# Reading a nanobody interface on a carrier domain, one substitution at a time

The target is a carrier domain-containing protein from Pseudomonadota.

Target sequence: MNEREIRLILVDGLEAGAVHQVNDVSIRESFLAGTRDLTFAELEMDSLAKMELCIAIEVGTGVSLAPEELGRFAAIGEIVTMLRERLHA

Starting nanobody, numbered sequentially along the chain: EVQLVESGGGVVQPGGSLRLSCAASGSISSAIALAWYRQAPGKQRELVALIMRNDSTGSADSVKGRFTISRVNAKDTVYLQMNSLRPEDTALYYCYMLYRPRGELVEYWGQGTLVTVSS

A model of the two together, with the target as the first chain:
Amino acid sequence: MNEREIRLILVDGLEAGAVHQVNDVSIRESFLAGTRDLTFAELEMDSLAKMELCIAIEVGTGVSLAPEELGRFAAIGEIVTMLRERLHA
Amino acid sequence: EVQLVESGGGVVQPGGSLRLSCAASGSISSAIALAWYRQAPGKQRELVALIMRNDSTGSADSVKGRFTISRVNAKDTVYLQMNSLRPEDTALYYCYMLYRPRGELVEYWGQGTLVTVSS
């Protein structure tokens, strides 16, 4: 699974959780291209949105991540890095 | 195959409470997620509350502070405690289970239980 595929899984998960920033085409395409990150501070996700993201990650990659583990990351791009390491090991 | 059967729906006055139950015919302990959805007449089905494998919970903003999802694995049962009910909560409520028993993702839906909130 390549980096763009992982980024698309994460964008789809954010969209499923009603995280509105990913509806902006410029933001979405910049994130998919790897030229922009999305910080948890800017996303202001509630608990349901975090759970939706974790579900999308498990569905798309098979990696189980508990919602409370999201607190270890400052940005969505750090999850991309973690997933690449887990999936390419 | 897992079957989900909801119960506990009914007619209640605004401000009242109901507790919905969802009995599963199989184990719920390994589910990725268990949830309640609802669908009001003429509207799209919407996620109401979600509980993860590790018992973390979340709920939609429209029901936050009023609805609580829980589960008892020993009974293979999921619950939705609904307090301070409003007319806009009137809907058919569905139990949902997301499960991956053999590496393939499987979704299970109940038939629904009707909740009517009216004076």

All structures and all binding outcomes described here are computed predictions; none has been measured.

## CDR2 over Leu48, Met51 and Ile55

Trial 1 makes two substitutions in CDR2, Leu50Glu and Met52Thr. In the starting design, Leu50 packs against the target's Leu48, Met51 and Ile55, while Met52 lies against Met51, Ile55 and Pro67. Both are greasy side chains on a greasy surface. Annotation for the binder: the pair is predicted to make it bind the target far worse, and the starting design remains the running best. The model no longer finds a dependable placement for the nanobody, so there are no new contacts to read. A likely reason is that Glu50 puts a charge where the target offers only hydrophobic side chains, though the trial cannot separate its effect from that of Thr52.

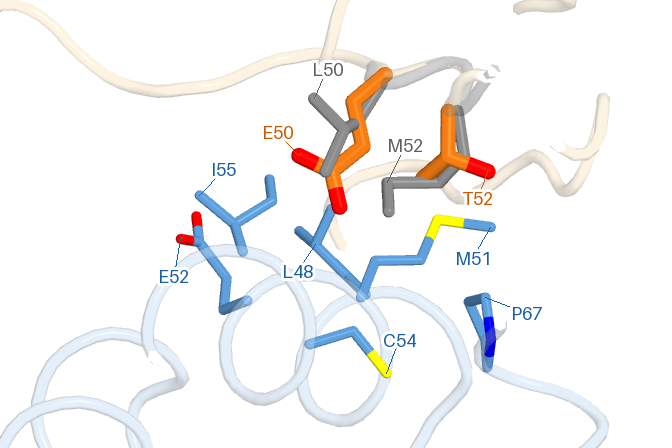
Leu50Glu and Met52Thr laid onto the earlier design's pose, with the old side chains in gray, the new ones in orange and target residues including Leu48, Met51, Ile55 and Pro67 in blue. Each close-up shows one of several predicted models, with close polar atoms joined by dashes; some don't hold up in repeat predictions, and the text doesn't count them.

Trial 2 is a single substitution, Thr57Leu, also in CDR2. Thr57 sits at the margin of the contact, only grazing the target's Ser47 and Met51. Thr57Leu on the target: a probable impairment, and a large one, so the running best is unchanged. The predicted pose dissolves here too. Leucine is bulkier than threonine, and this spot may not have room for it; gaining hydrophobic surface is evidently not enough by itself.

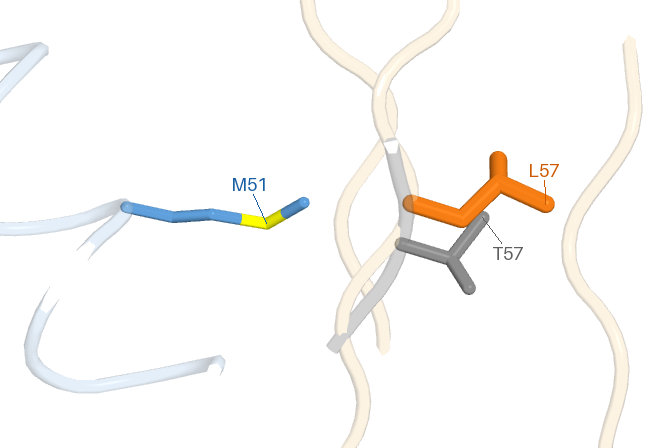
Thr57Leu beside the target's Met51.

Trial 3 combines Ile32Leu in CDR1 with Met52Leu, Ser56Asp and Gly58Ile in CDR2. Ile32 packs on the target's Glu58, Met52 covers Met51, Ile55 and Pro67, and Ser56 hydrogen-bonds to Glu68. Gly58 makes only light contact with Ser47, Leu48 and Met51. The status of this four-way variant is a predicted affinity much diminished versus the running best, which stays the starting design. Again no reliable pose survives. Asp56 would bring a negative charge up to the target's Glu68, a plausible source of repulsion, but any of the four could be responsible.

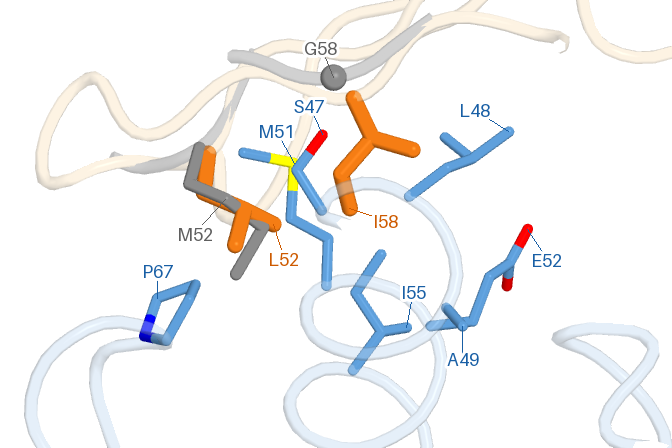
Met52Leu and Gly58Ile laid onto the earlier design's pose, near target residues including Ser47, Leu48, Met51, Ile55 and Pro67.

Trial 4 takes Met52Leu alone. The methionine being replaced packs on the target's Met51, Ile55 and Pro67. What follows for binding is a predicted enhancement, and the Leu52 design becomes the running best. Leu52 keeps all three of those contacts, and Ser56 now packs on Pro67. The hydrogen bonds from Asn54 to Glu68 and from Arg100 to the backbone of Glu58 disappear from the model, so the gain is not a matter of adding polar contacts. Leucine is less flexible than methionine, and may pay a smaller price for being held against this surface.

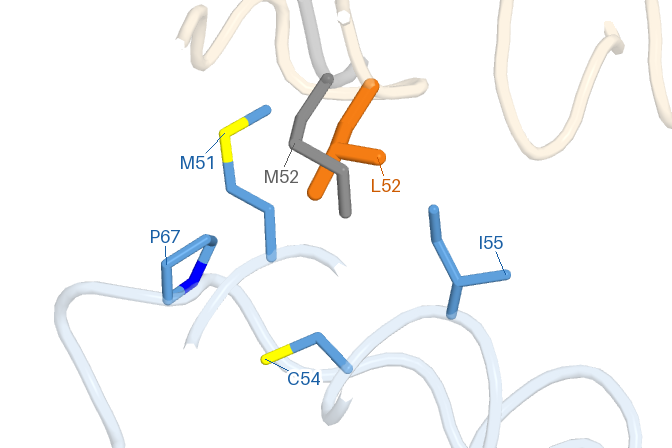
Met52Leu against the target's Met51, Ile55 and Pro67.

## CDR3 beside Val59, and the Ala66 end of CDR2

Trial 5 substitutes Arg100His in CDR3. In the running best, Arg100 reaches the target with a hydrogen bond to the backbone of Val59. Binding with Arg100His is predicted to worsen, and Arg100 is retained. His100 makes only a glancing contact with Val59, and the hydrogen bond is gone. Histidine is shorter than arginine, which probably explains the lost reach.

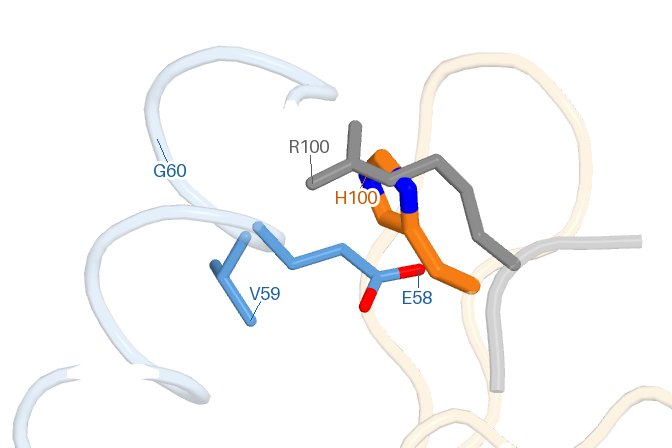
Arg100His near the target's Glu58, Val59 and Gly60.

Trial 6 pairs Asn54Ser in CDR2 with Leu105Ile in CDR3. Asn54 now packs on the target's Ala66, and Leu105 packs on Val59. Predicted binding by the double variant surpasses that of the running best, so both substitutions are carried forward. Ser54 still rests on Ala66 and Ile105 still rests on Val59, while Ile32, itself unchanged, now also packs on Ile55. Both new side chains preserve the character of the old contacts, which may be why they are accepted; how the benefit divides between them is unknown.

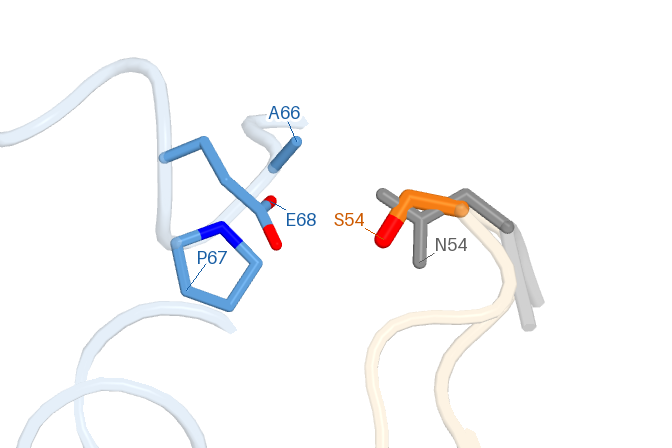
Asn54Ser near the target's Ala66, Pro67 and Glu68.

## Position 58 beside Ser47 and Leu48

Trial 7 substitutes Gly58Asp in CDR2. Gly58 has no side chain and only brushes the target's Leu48 and Met51. Annotation for the binder: Gly58Asp is predicted to make it bind the target far worse, so the running best keeps its glycine. Yet the modelled contacts look richer, since Asp58 hydrogen-bonds to Ser47 and to the backbone of Leu48, and packs on Met51. The contacts do not explain this result.

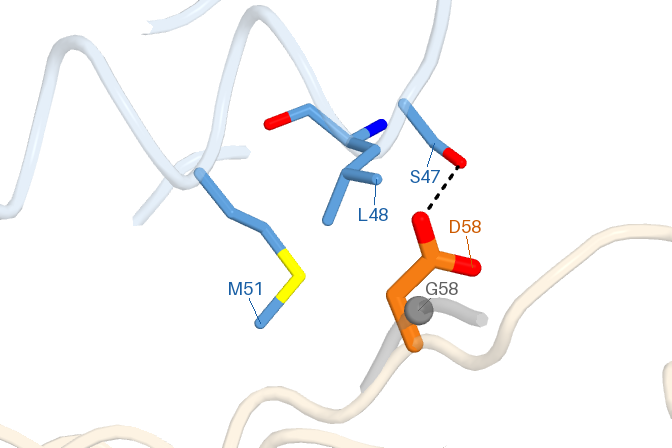
Gly58Asp near the target's Ser47, Leu48 and Met51.

Trial 8 turns to two residues with no steady contact with the target, in the substitutions Asp55Gly in CDR2 and Tyr99Glu in CDR3. Asp55Gly with Tyr99Glu on the target: a probable wash. The running best is left as it was, with Asp55 and Tyr99 in place. Neither new residue gains a steady contact, which fits the small effect, although two opposing effects could also cancel.

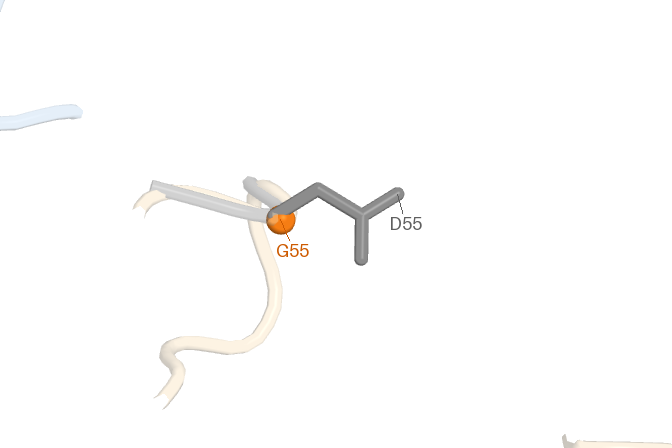
Asp55Gly, with no target residue close enough to be drawn.

Trial 9 joins Asp55Gly to Gly58Asp. As before, Asp55 touches nothing steadily and Gly58 only skims Leu48 and Met51. The status of the pair is a predicted affinity far below that of the running best, and neither change is kept. Asp58 forms the same hydrogen bonds to Ser47 and the backbone of Leu48, and the same packing on Met51, as it did alone. Removing the nearby acid at position 55 therefore does not rescue Asp58, which argues against repulsion between the two as the main problem.

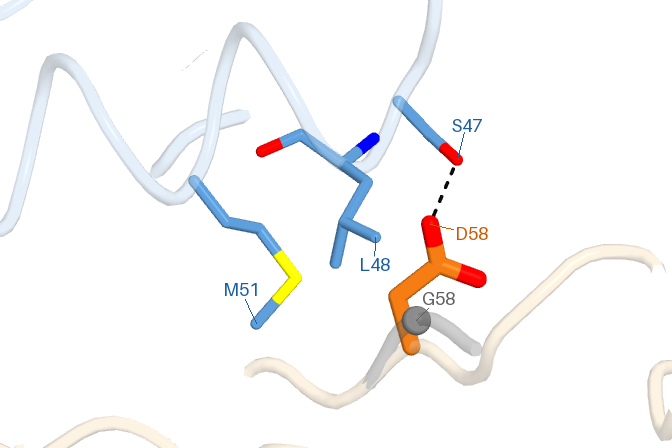
Gly58Asp, from the variant that also carries Asp55Gly, near the target's Ser47, Leu48 and Met51.

Trial 10 combines Ile32Leu in CDR1, Leu50Phe and Gly58Asp in CDR2, and Ile105Leu in CDR3. Ile32 packs on the target's Ile55 and Glu58, Leu50 on Leu48, Met51 and Ile55, and Ile105 on Val59, with Gly58 at the edge of Leu48 and Met51. The binder is changed at four contact points at once, and what is predicted to follow for binding is a severe impairment. The running best stands. The model cannot place this variant with any assurance. Phe50 is larger than leucine and may crowd the patch, but Asp58 has already fared badly alone in this same background.

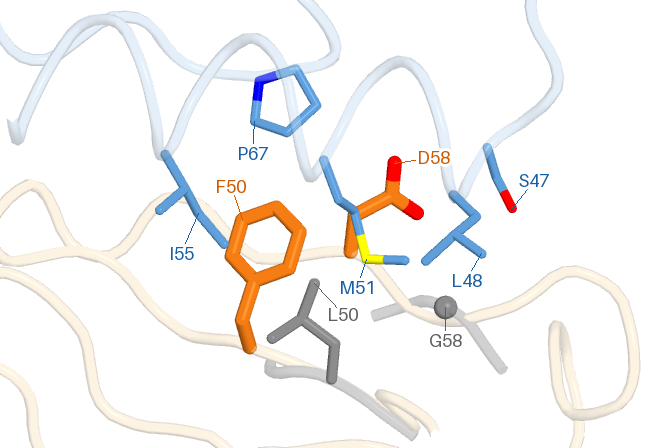
Leu50Phe and Gly58Asp near target residues including Ser47, Leu48, Met51 and Ile55.

## All three loops together

Trial 11 changes Ala33Thr in CDR1, Ile51Val and Thr57Val in CDR2, and Arg100Tyr in CDR3. Ala33 packs on the target's Ile55, Ile51 and Thr57 lightly touch Met51, and Arg100 hydrogen-bonds to the backbone of Val59. Binding with these four substitutions is predicted to worsen greatly, and none is adopted. The pose is lost. Tyr100 lacks arginine's long, charged chain, and its loss may contribute, in keeping with the weaker prediction for His100; the other three cannot be excluded.

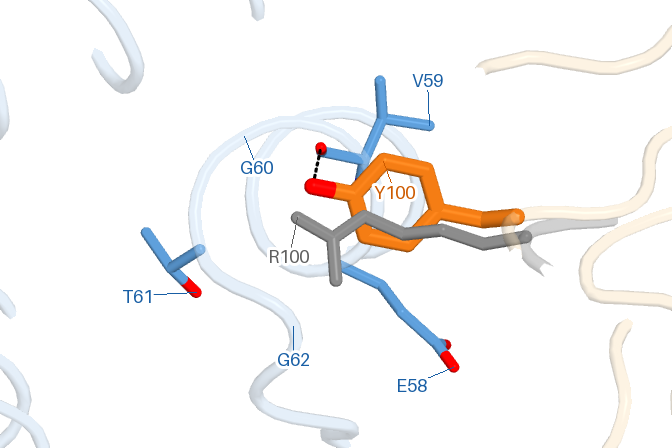
Arg100Tyr near target residues including Glu58, Val59 and Gly62.

Trial 12 brings together Ser30Asp in CDR1, Thr57Ala and Gly58Asp in CDR2, and Tyr99Glu in CDR3. Ser30 and Tyr99 have no steady contact with the target, Thr57 grazes Met51, and Gly58 brushes Leu48 and Met51. Predicted binding by the four-way variant surpasses that of the running best, and all four substitutions are carried forward. Asp58 hydrogen-bonds to Ser47 and packs on Leu48, Ala57 still grazes Met51, and Arg100 now also packs on Gly62. Asp30 and Glu99 stay clear of the target. Alanine is smaller than threonine and may leave more room beside Asp58, but no variant isolates that effect.

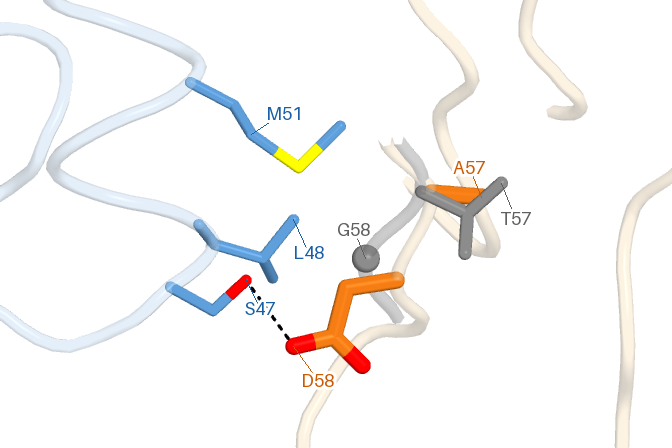
Gly58Asp and Thr57Ala near the target's Ser47, Leu48 and Met51.

Trial 13 substitutes Ile32Gln in CDR1, Ser56Leu and Asp58Gln in CDR2, and Ile105Val in CDR3. Ile32 packs on the target's Ile55, Glu58 and Val59, Ser56 on Pro67, and Ile105 on Val59, while Asp58 holds its hydrogen bond to Ser47 and its packing on Leu48. Annotation for the binder: this combination is predicted to make it bind the target far worse, so the running best keeps all four residues. No trustworthy pose remains. Gln32 places a polar amide among largely hydrophobic neighbors, one likely contributor among several.

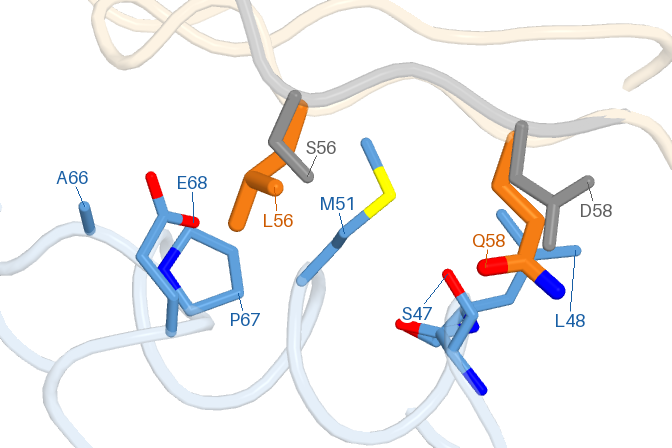
Asp58Gln and Ser56Leu laid onto the earlier design's pose, near target residues including Ser47, Leu48 and Pro67.

## The CDR3 periphery and the hydrophobic core

Trial 14 is Glu104Ile in CDR3. Glu104 has no steady contact with the target. Glu104Ile on the target: a probable wash, and the running best keeps its glutamate. Ile104 finds no steady contact either, so swapping a charge for a greasy side chain here probably has little to act on.

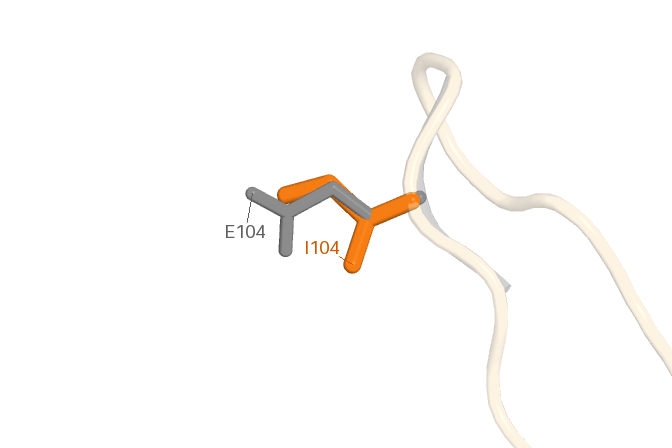
Glu104Ile, with no target residue close enough to be drawn.

Trial 15 returns to position 52 with Leu52Gln. Leu52 packs on the target's Met51, Ile55 and Pro67. The status of Leu52Gln is a predicted affinity far below that of the running best, and Leu52 stays. Gln52 still touches the same three residues, but Ser54 no longer packs on Ala66 and Arg100 loses its hydrogen bond to the backbone of Val59. The probable reason is polarity, since an amide buried against hydrophobic side chains gives up water for little in return.

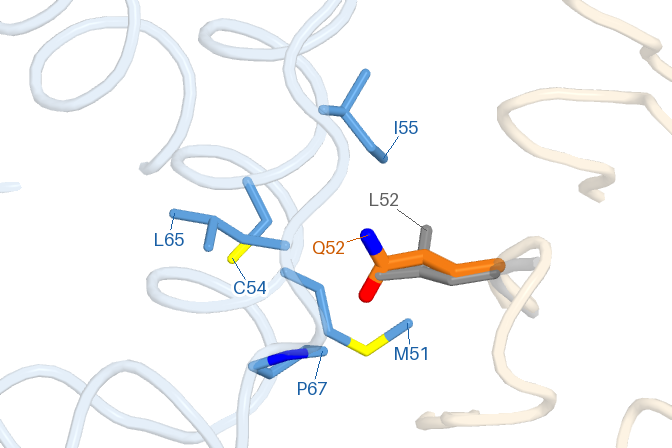
Leu52Gln near target residues including Met51, Ile55 and Pro67.

Trial 16 combines Ile32Leu in CDR1, Leu50Asp and Ile51Met in CDR2, and Leu98Arg in CDR3. Ile32 packs on the target's Ile55, Glu58 and Val59, and Leu50 on Leu48, Met51 and Ile55. Ile51 lightly touches Met51, and Leu98 lightly touches Ile55 and Val59. What is predicted to follow for binding is a severe impairment, and the running best is unchanged. The model gives no secure placement. Asp50, like Glu50 before it, sets a charge against the hydrophobic patch, though here too it has company.

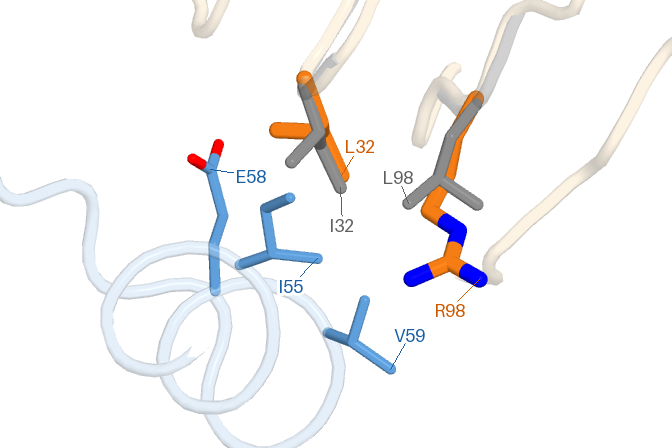
Ile32Leu and Leu98Arg laid onto the earlier design's pose, near the target's Ile55, Glu58 and Val59.

Trial 17 substitutes Ile32Phe in CDR1, Ser56Tyr and Ser59Leu in CDR2, and Ile105Gln in CDR3. Ile32 packs on the target's Ile55, Glu58 and Val59, Ser56 on Pro67, and Ile105 on Val59, while Ser59 just reaches Leu48. Binding with this set is predicted to worsen greatly, and none of it is kept. The pose is lost once more. Gln105 trades a greasy contact with Val59 for a polar one, which may be part of the cause.

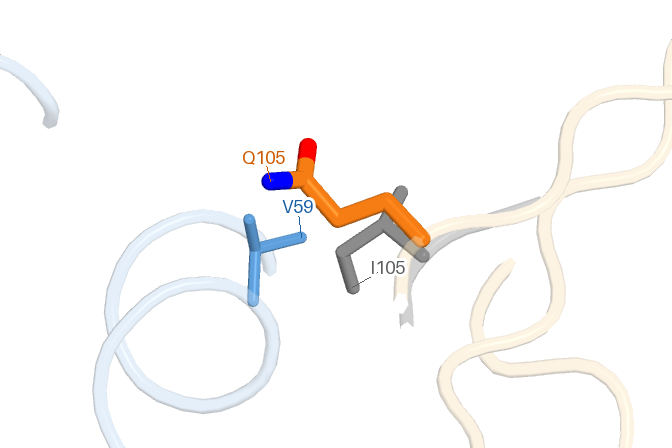
Ile105Gln laid onto the earlier design's pose, near the target's Val59.

The overall best is therefore the design from trial 12, predicted to bind far better than the start. It carries Ser30Asp, Met52Leu, Asn54Ser, Thr57Ala, Gly58Asp, Tyr99Glu and Leu105Ile.

Final nanobody: EVQLVESGGGVVQPGGSLRLSCAASGSISDAIALAWYRQAPGKQRELVALILRSDSADSADSVKGRFTISRVNAKDTVYLQMNSLRPEDTALYYCYMLERPRGEIVEYWGQGTLVTVSS

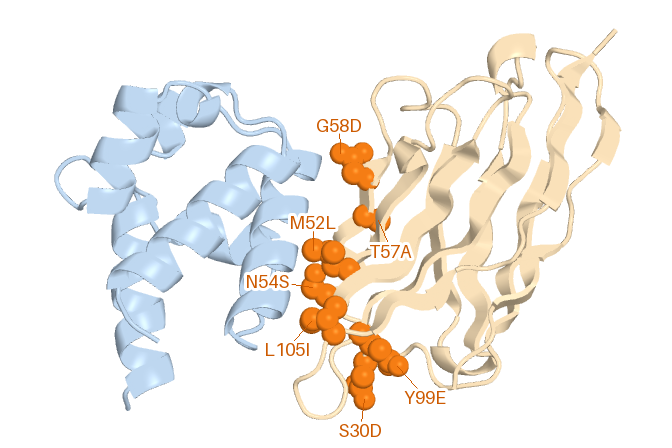
The whole final complex, with the target in pale blue, the binder in pale orange and the side chains that differ from the start as orange spheres.

## What this target wants from a binder

The predictions favor a hydrophobic center. Binder positions 50 and 52 cover the target's Leu48, Met51, Ile55 and Pro67. At 52, leucine is preferred to methionine, and glutamine is strongly disfavored, both in single substitutions. At 50, leucine is the safe choice: glutamate, aspartate and phenylalanine all appear in failed predictions, but always in company.

Around that center, Ile32 and Ala33 in CDR1 and Ile105 in CDR3 extend the greasy contact to Ile55 and Val59. Every variant that alters 32 or 33 is predicted to do far worse, yet each also changes other positions, so keeping these residues is prudent rather than proven. Ile105 arrives in a favorable pair, and its own share is unknown.

Arginine suits position 100, where it reaches the backbone near Val59; histidine alone is predicted to be worse. Arg53 forms a salt bridge with the target's Glu58 and is never varied, so its worth is inferred only from opposite charges meeting. Asp61 lies near the target's Asp46, a like-charge pairing that also goes untested.

The CDR2 edge calls for small side chains. Serine at 54 and 56 fits beside Ala66 and Pro67, and leucine at 57 is strongly disfavored. Aspartate at 58 depends on context: it is predicted to be harmful alone, but belongs to a favorable set that includes Ala57. It is best tested with those partners, not added by itself.

Positions 55, 99 and 104 touch nothing steadily, and changes there are predicted to matter little in the trials that probe them apart from the contact residues. What to avoid above all is charge or polarity against the hydrophobic center, and added bulk at its tight CDR2 edge.